User: The target is a DUF4864 domain-containing protein from Hyphomicrobiales: MRIPASPCILACLAFTSPLCAHAQSDEDQTQVRTIISRQIAAFEHDDSTAAYSFAAPVLRQAFPTPEDFMASVRSGYSPIYRPKSYSFDGFRTAEGKFIQGVEILGQDGTYWEALYTLVRQDDGTWKIAGCLLVKTAAISA

The starting binder is a nanobody: EVQLVESGGGLVQTGDSLRLSCAASGSTDNITYVAWFRQAPGKQRELVARVVVDILTRYADFAKVRFTISRDTAKQTVYLQMSSLRPEDTAVYYCAVVQGTDDYWGQGTQVTVSS

The two are predicted to dock like this:
């Protein structure tokens, strides 16, 4: 071809390996899990400022103050506001987004899956853009 | 409101494949969680596979390679494709869904895998 994709592609391709992508994905997973854990801990202490600090701009636009945000979580998201226990489940990634599943045992014994959507910020950090709660089937004895 | 009917079970031999079906009827809107469980004689019911809002799928360790859960929302049917079946897969297989905050269970379908 008279104009291949670019002569510069040869220099870049030699060292862009799956290892770099894999290492970055592991770091992102660790950051995302840490952010979620710290927000849940902030709920436990009713620290609205800390809980709000993890929110992405889209959430801050929907809830202009930490107090508005906390009130919304308390009234509509009680399983993540006061989990009896939780554990991280699977995840999916797309360009600039991270969807993390969290299995939650609510105080009333109900099981939930929380799907947290996080978005990468310009400084490389992740912020929580939303959370969808889905009740899951109970395991019976 | 939701009724679940499992089908496709039966007696098969080691190494065979089998597809279980779970037909959902009644008011089937807002089904956000679908799962297969199984219960072998003398054992507790255990998760086989589940899907949350068609986004996150999880398999039990014994099922990860050999089983596939899927859902056809047009037919309101949940499937479990089982391959390379072994005698230890012998169990009653149950379909479960969650609609809103209520969970619904089928009556189960027997799978028996002979040597």
């Amino acid at each position: 071809m008279r104009i291949p994709a670019s002569p510069c592609i040869l220099a870049c391709l030699a060292f862009t390996s799956p290892l770099c992508a894999h290492a970055q994905s592991d770091e992102d997973q660790t950051q995302v899990r840490t952010i979620i854990s710290r927000q849940i801990a902030a709920f436990e202490h009713d620290d609205s400022t800390a809980a709000y600090s993890f929110a992405a701009p889209v959430l801050r636009q929907a809830f202009p103050t930490p107090e508005d945000f906390m009130a919304s979580v308390r009234s509509g998201y009680s399983p993540i506001y006061r989990p009896k226990s939780y554990s991280f489940d699977g995840f999916r990634t797309a360009e600039g987004k991270f969807i993390q599943g969290v299995e939650i045992l609510g105080q009333d014994g109900t099981y939930w899956e929380a799907l947290y959507t996080l978005v990468r910020q310009d400084d490389g950090t992740w912020k929580i853009a939303g959370c969808l709660l889905v009740k899951t089937a109970a395991i019976s004895a | 409101e939701v009724q679940l009917v499992e089908s496709g079970g039966g007696l098969v031999q080691t190494g065979d494949s089998l597809r279980l079906s779970c037909a959902a009827s009644g008011s089937t809107d807002n089904i956000t969680y679908v799962a297969w469980f199984r219960q072998a004689p003398g054992k507790q019911r255990e998760l086989v596979a589940r899907v949350v809002v068609d986004i996150l799928t999880r398999y039990a360790d014994f099922a990860k390679v050999r089983f596939t859960i899927s859902r056809d929302t047009a037919k309101q049917t949940v499937y479990l494709q089982m391959s390379s079946l072994r005698p230890e897969d012998t169990a009653v297989y149950y379909c479960a869904v969650v609609q809103g905050t209520d969970d619904y269970w089928g009556q189960g379908t027997q799978v028996t895998v002979s040597s």

Where do they meet?

Model: All structures and binding effects here are computed predictions, not experimental findings. Numbering runs sequentially along each chain, without an antibody scheme.

The target's strands present acidic Asp89, Glu103 and Glu113 alongside hydrophobic Phe91, Leu115, Leu132 and Val134. The binder's CDR2 covers this surface, while CDR1, CDR3 and the framework meet the stretch running from target Lys135 into the terminal loop.

User: Binder Val98 rests against target Lys135, Thr136 and Ala137, and binder Thr101 makes a backbone hydrogen bond to that lysine. What do V98T and T101M do?

Model: The modelled interaction gets stronger, and this variant becomes the baseline. Binder Thr98 touches only target Lys135, while binder Met101 lies against target Trp112 and Lys135. Methionine's longer nonpolar chain may help, but the mutations are not tested separately.

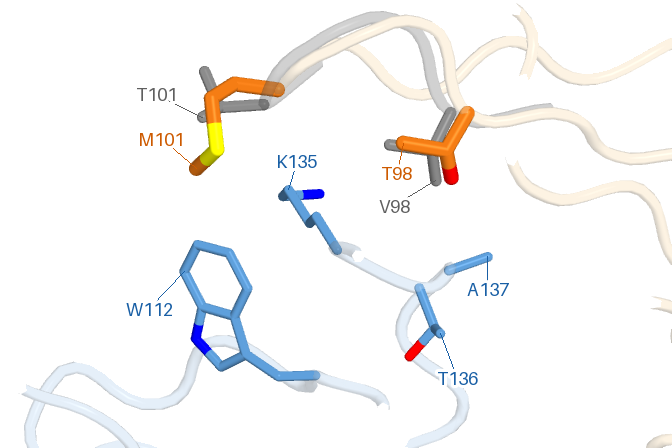
V98T and T101M near target Trp112, Lys135, Thr136 and Ala137, with old side chains gray, new ones orange and target residues blue. The close-ups each come from a single predicted structure, whose polar contacts are dashed; the text follows the consensus of the predictions, so the two can differ.

User: Binder Ile55 touches target Leu115 and makes a backbone hydrogen bond to target Arg92. What about I55W?

Model: It comes out ahead in the prediction and is kept. Binder Trp55 sits against target Phe91, Arg92 and Ile99, and neighboring binder Leu56 shifts toward target Asp89 and Glu113. The broad indole ring probably covers this patch better than isoleucine can.

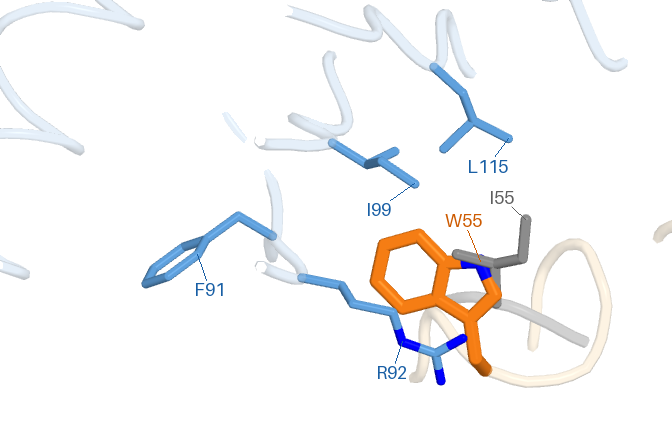
I55W with target Phe91, Arg92, Ile99 and Leu115.

User: Binder Tyr33 lies against target Thr136 and Ala137. How does Y33H fare?

Model: It is expected to be a much weaker binder, so the baseline stays. Binder His33 touches target Thr136 and Ile139, and the salt bridge from binder Asp103 to target Lys135 disappears. The smaller, more polar ring may support the target's loop less well.

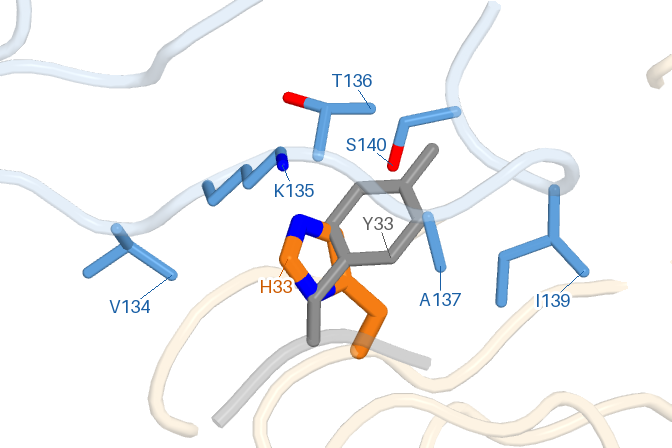
Y33H with target Val134 through Ala137, Ile139 and Ser140.

User: Binder Arg50 forms salt bridges with target Asp89 and Glu113. What happens with R50N?

Model: The modelled interaction gets weaker, and the mutation is dropped. Binder Asn50 has no consistent contact with the target, and binder Val53 leaves target Leu115. Short, neutral asparagine presumably lacks the reach and charge for this acidic patch.

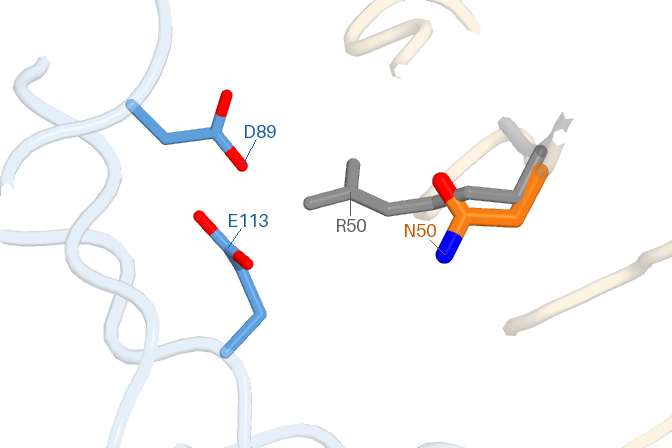
R50N with target Asp89 and Glu113.

User: What about Y33R with L56V? The tyrosine contacts target Thr136 and Ala137, and the leucine contacts target Asp89, Gly90 and Glu113.

Model: This variant comes out far behind in the prediction and is discarded. It has no reliable placement on the target, so contacts cannot explain the loss or assign it to either mutation.

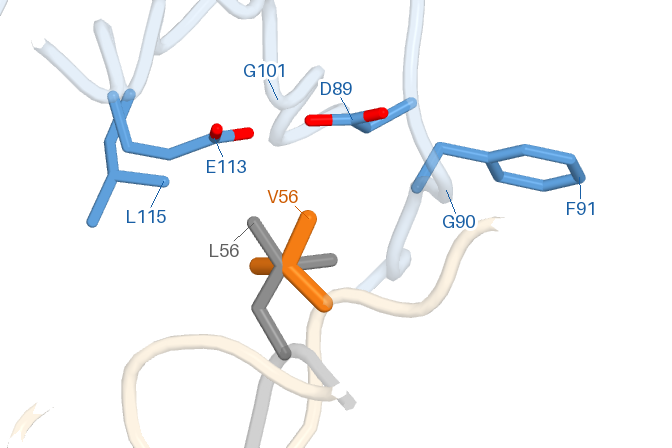
L56V with target Asp89, Gly90, Phe91, Gly101, Glu113 and Leu115.

User: Binder Thr32 only grazes target Val134. What does T32N do?

Model: The variant is expected to be a stronger binder and becomes the baseline. Binder Asn32 settles against that valine. Elsewhere, binder Asp54 gains a salt bridge with target Arg92, and binder Trp55 replaces binder Val53 against target Leu115. The benefit may therefore be partly indirect.

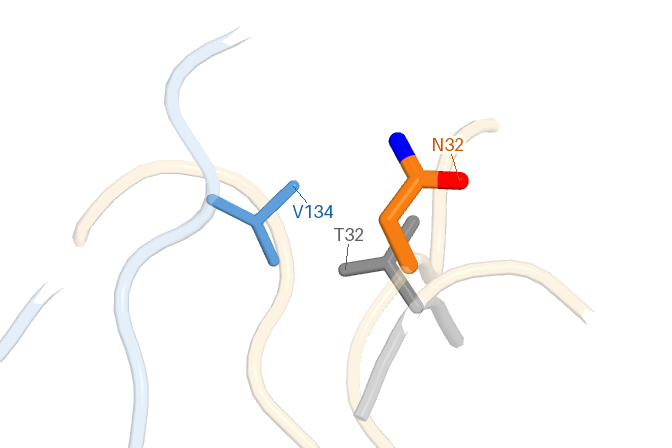
T32N beside target Val134.

User: Binder Val53 now just brushes target Leu115 and Leu132. Binder Thr98 touches target Lys135 and Thr136, hydrogen bonding to the lysine's backbone. What follows from V53E and T98I?

Model: The modelled interaction gets stronger, and both mutations carry forward. Binder Glu53 rests on target Leu115 and Leu132, while binder Ile98 spans target Lys135 through Ala137. In the binder's framework, Gln44 meets target Ala141, and Arg45 and Leu47 form backbone-to-backbone hydrogen bonds with target Ala141 and Ile139, respectively. Better seating of the loop may outweigh losing the binder's Asp54 salt bridge, though neither mutation can be credited alone.

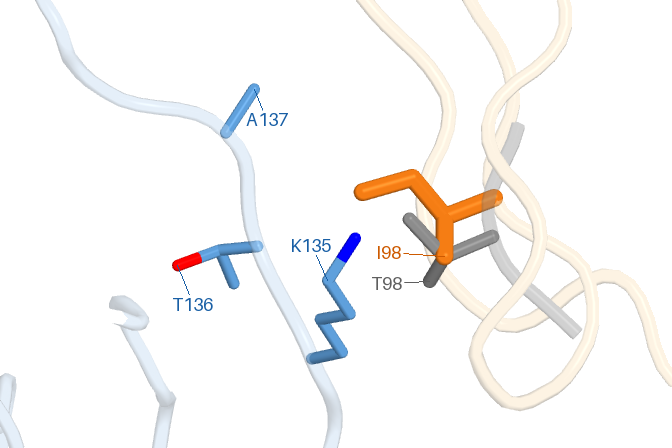
T98I with target Lys135, Thr136 and Ala137.

User: Suppose Y33H comes with L56M. The tyrosine still meets target Thr136 and Ala137, and the leucine target Asp89, Gly90 and Glu113.

Model: The pair falls far behind in the prediction, leaving the baseline unchanged. Both new side chains keep those partners, but the framework's backbone bonds to target Ile139 and Ala141 vanish. Histidine is a plausible cause given its earlier result, while methionine's effect is unresolved.

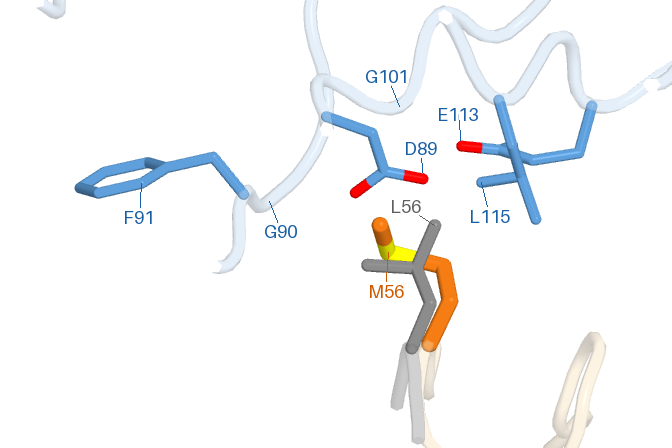
L56M with target Asp89, Gly90, Phe91, Gly101, Glu113 and Leu115.

User: Binder Val52 sits against target Glu113 and Val134, and binder Ile98 against target Lys135 through Ala137. How do V52K and I98D fare?

Model: The variant is expected to be a much weaker binder and is set aside. No dependable bound arrangement emerges. Burying charges where nonpolar side chains fit could be costly, but there are no contacts to confirm this.

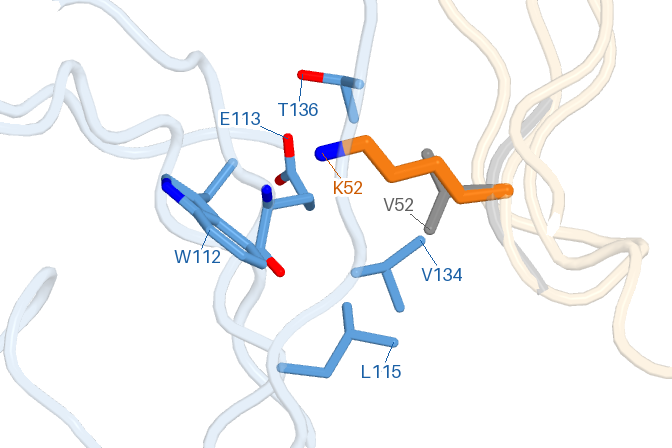
V52K, laid onto the baseline's pose, with target Trp112, Glu113, Leu115, Val134 and Thr136.

User: Binder Trp55 covers target Phe91, Arg92 and Ile99. What does W55I do here?

Model: The modelled interaction gets much weaker, so tryptophan stays. Binder Ile55 touches target Ile99 and makes a backbone hydrogen bond to target Arg92, but misses target Phe91. Binder Leu56 also leaves target Asp89 and Glu113. This suggests that the large ring both covers the patch and positions its neighbor.

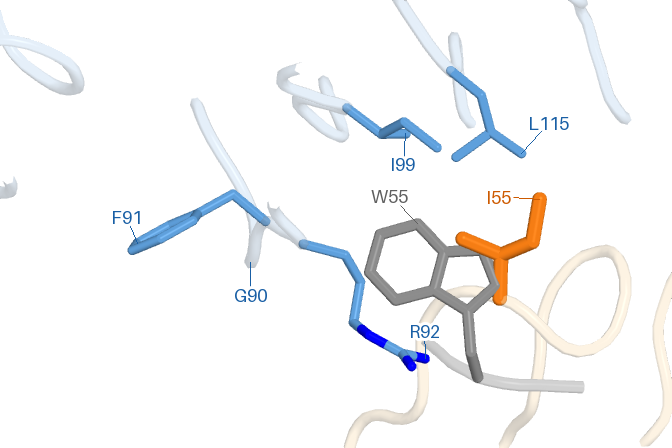
W55I with target Gly90, Phe91, Arg92, Ile99 and Leu115.

User: Binder Gly100 makes only glancing contact with target Lys135. What about G100D?

Model: It comes out far behind in the prediction and is not kept. Binder Asp100 finds no steady partner, binder Asp103 loses its salt bridge to target Lys135, and the framework releases target Ala141. CDR3 may need glycine's flexibility, or may tolerate another negative charge poorly.

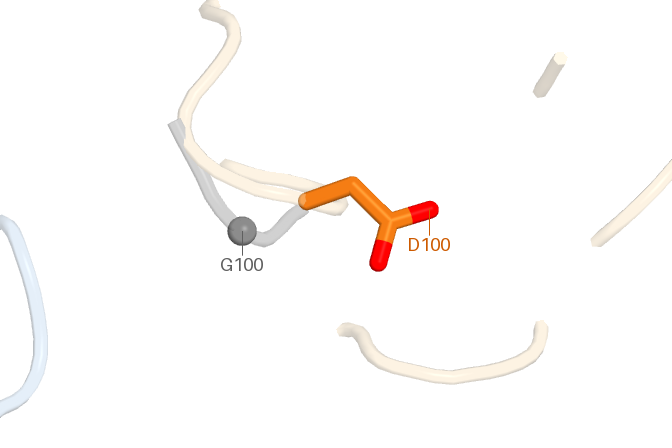
G100D, with no target residue close enough to be drawn.

User: With binder Tyr33 still against target Thr136 and Ala137, how does Y33H alone fare on this baseline?

Model: A much weaker binder is expected, and tyrosine remains. Binder His33 keeps both partners and adds a hydrogen bond to the alanine's backbone, while binder Arg50 gains a salt bridge to target Glu103. However, binder Asn32 loses target Val134, and the framework loses target Ala141. Tyrosine seems to support the surrounding interface in a way these new bonds cannot replace.

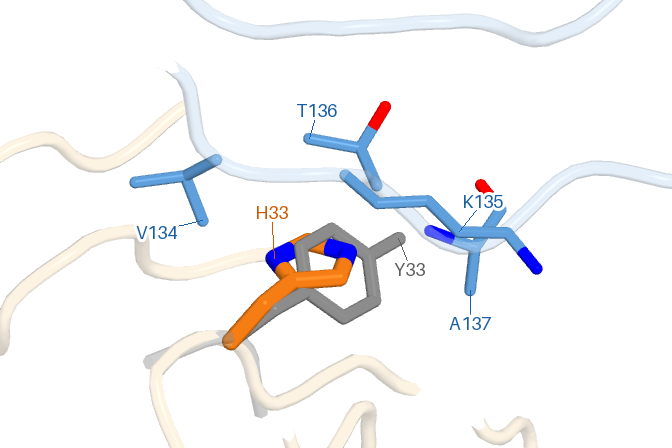
Y33H with target Val134, Lys135, Thr136 and Ala137.

User: What about E53V with W55Q? The glutamate lies on target Leu115 and Leu132, and the tryptophan on target Phe91, Arg92 and Ile99.

Model: Together they make the modelled interaction much weaker, and the baseline holds. Binder Val53 keeps both leucines, but binder Gln55 only skims target Arg92 and Ile99. Binder Leu56 again leaves its acidic partners. Losing the indole probably matters, as with W55I, although E53V may contribute.

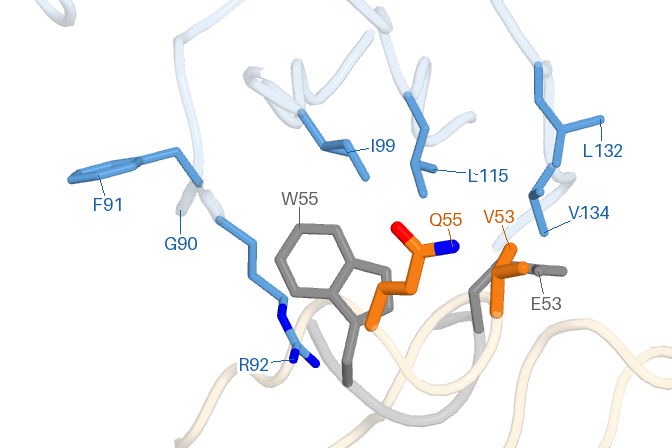
W55Q and E53V near target Phe91, Arg92, Ile99, Leu115 and Leu132.

User: Binder Arg50 pairs with target Asp89 and Glu113, and binder Ile98 lines target Lys135 through Ala137. What do R50K and I98L do?

Model: The prediction puts this variant far behind, so neither is adopted. Binder Lys50 bridges to target Glu103 and Glu113, giving up target Asp89. Binder Leu98 keeps the same partners, yet the framework's backbone bonds to the target's loop are lost. Shape apparently matters beyond charge and hydrophobicity, at one position or both.

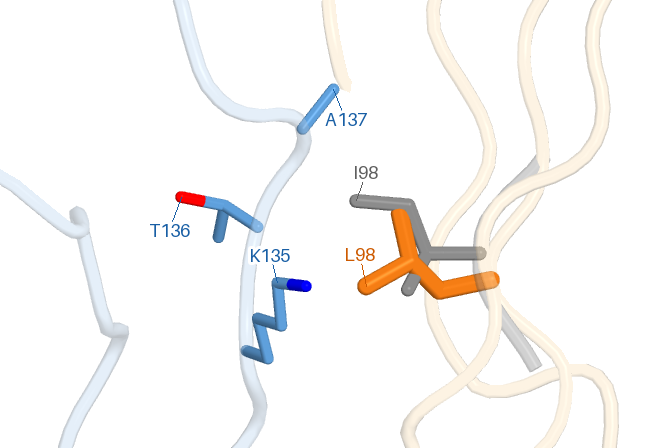
I98L with target Lys135, Thr136 and Ala137.

User: And R50F, at the same arginine that bridges target Asp89 and Glu113?

Model: It is expected to be a far weaker binder, so arginine stays. The variant's position on the target is uncertain. Phenylalanine cannot form salt bridges and would likely leave those acidic groups without a partner.

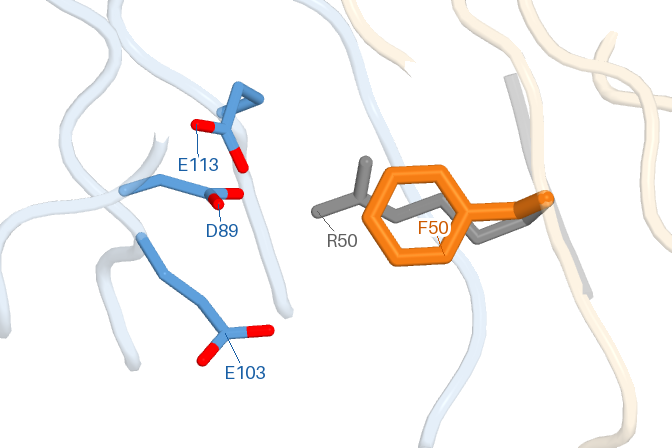
R50F, laid onto the baseline's pose, with target Asp89, Glu103 and Glu113.

User: How about R50Y with E53F? The arginine pairs with target Asp89 and Glu113, and the glutamate touches target Leu115 and Leu132.

Model: The modelled interaction gets much weaker, and the baseline stands. There is no trustworthy bound structure to read contacts from. Losing arginine is a likely cause given the other substitutions there, so E53F cannot be judged separately.

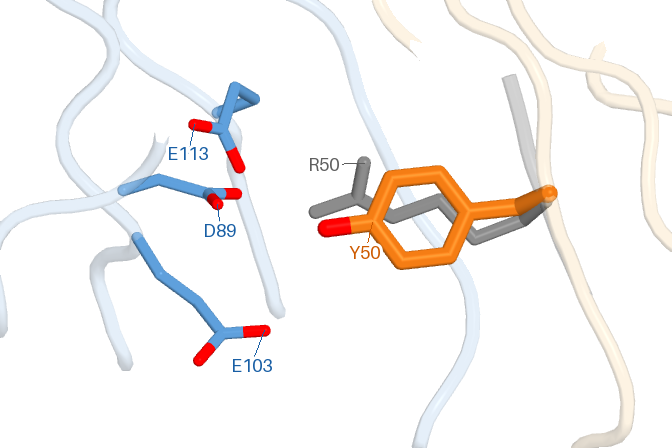
R50Y, laid onto the baseline's pose, with target Asp89, Glu103 and Glu113.

User: Which design is best overall?

Model: The baseline carrying T32N, V53E, I55W, V98I and T101M comes out far ahead of the start in the prediction, with a confidently modelled interface. Its sequence is: EVQLVESGGGLVQTGDSLRLSCAASGSTDNINYVAWFRQAPGKQRELVARVVEDWLTRYADFAKVRFTISRDTAKQTVYLQMSSLRPEDTAVYYCAVIQGMDDYWGQGTQVTVSS

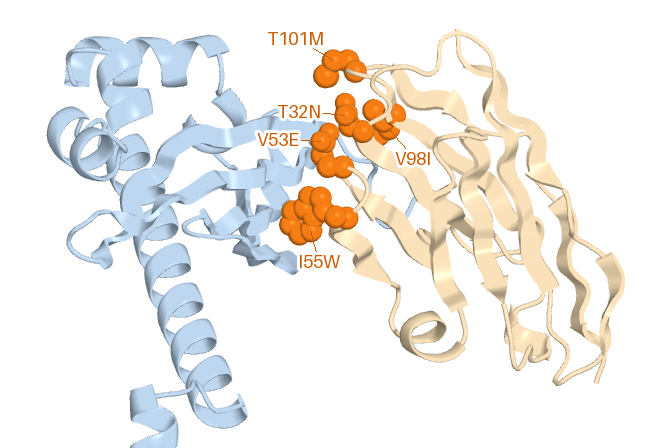
The whole final complex, with the target pale blue, the binder pale orange and side chains that differ from the start as orange spheres.

User: What does this target want from a binder?

Model: The predictions most clearly favor binder Arg50, long and positive, against target Asp89 and Glu113; binder Trp55, a broad aromatic, over target Phe91, Arg92 and Ile99; and binder Tyr33 against target Thr136 and Ala137. Single mutations also support binder Asn32 beside target Val134, and glycine at binder position 100.

With less certainty, since they change only in pairs, the predictions favor the binder's nonpolar Val52, Leu56, Ile98 and Met101, along with its Glu53. The best model also has salt bridges from binder Arg58 to target Glu103 and from binder Asp103 to target Lys135, plus framework backbone bonds to target Ile139 and Ala141.

On the binder, the predictions disfavor replacing Arg50, shrinking Trp55, and placing histidine at 33 or aspartate at 100, as well as introducing charges at 52 and 98 together. Even a substitution that keeps its local contacts can be costly in the models, where it often comes with a looser hold on the target's terminal loop.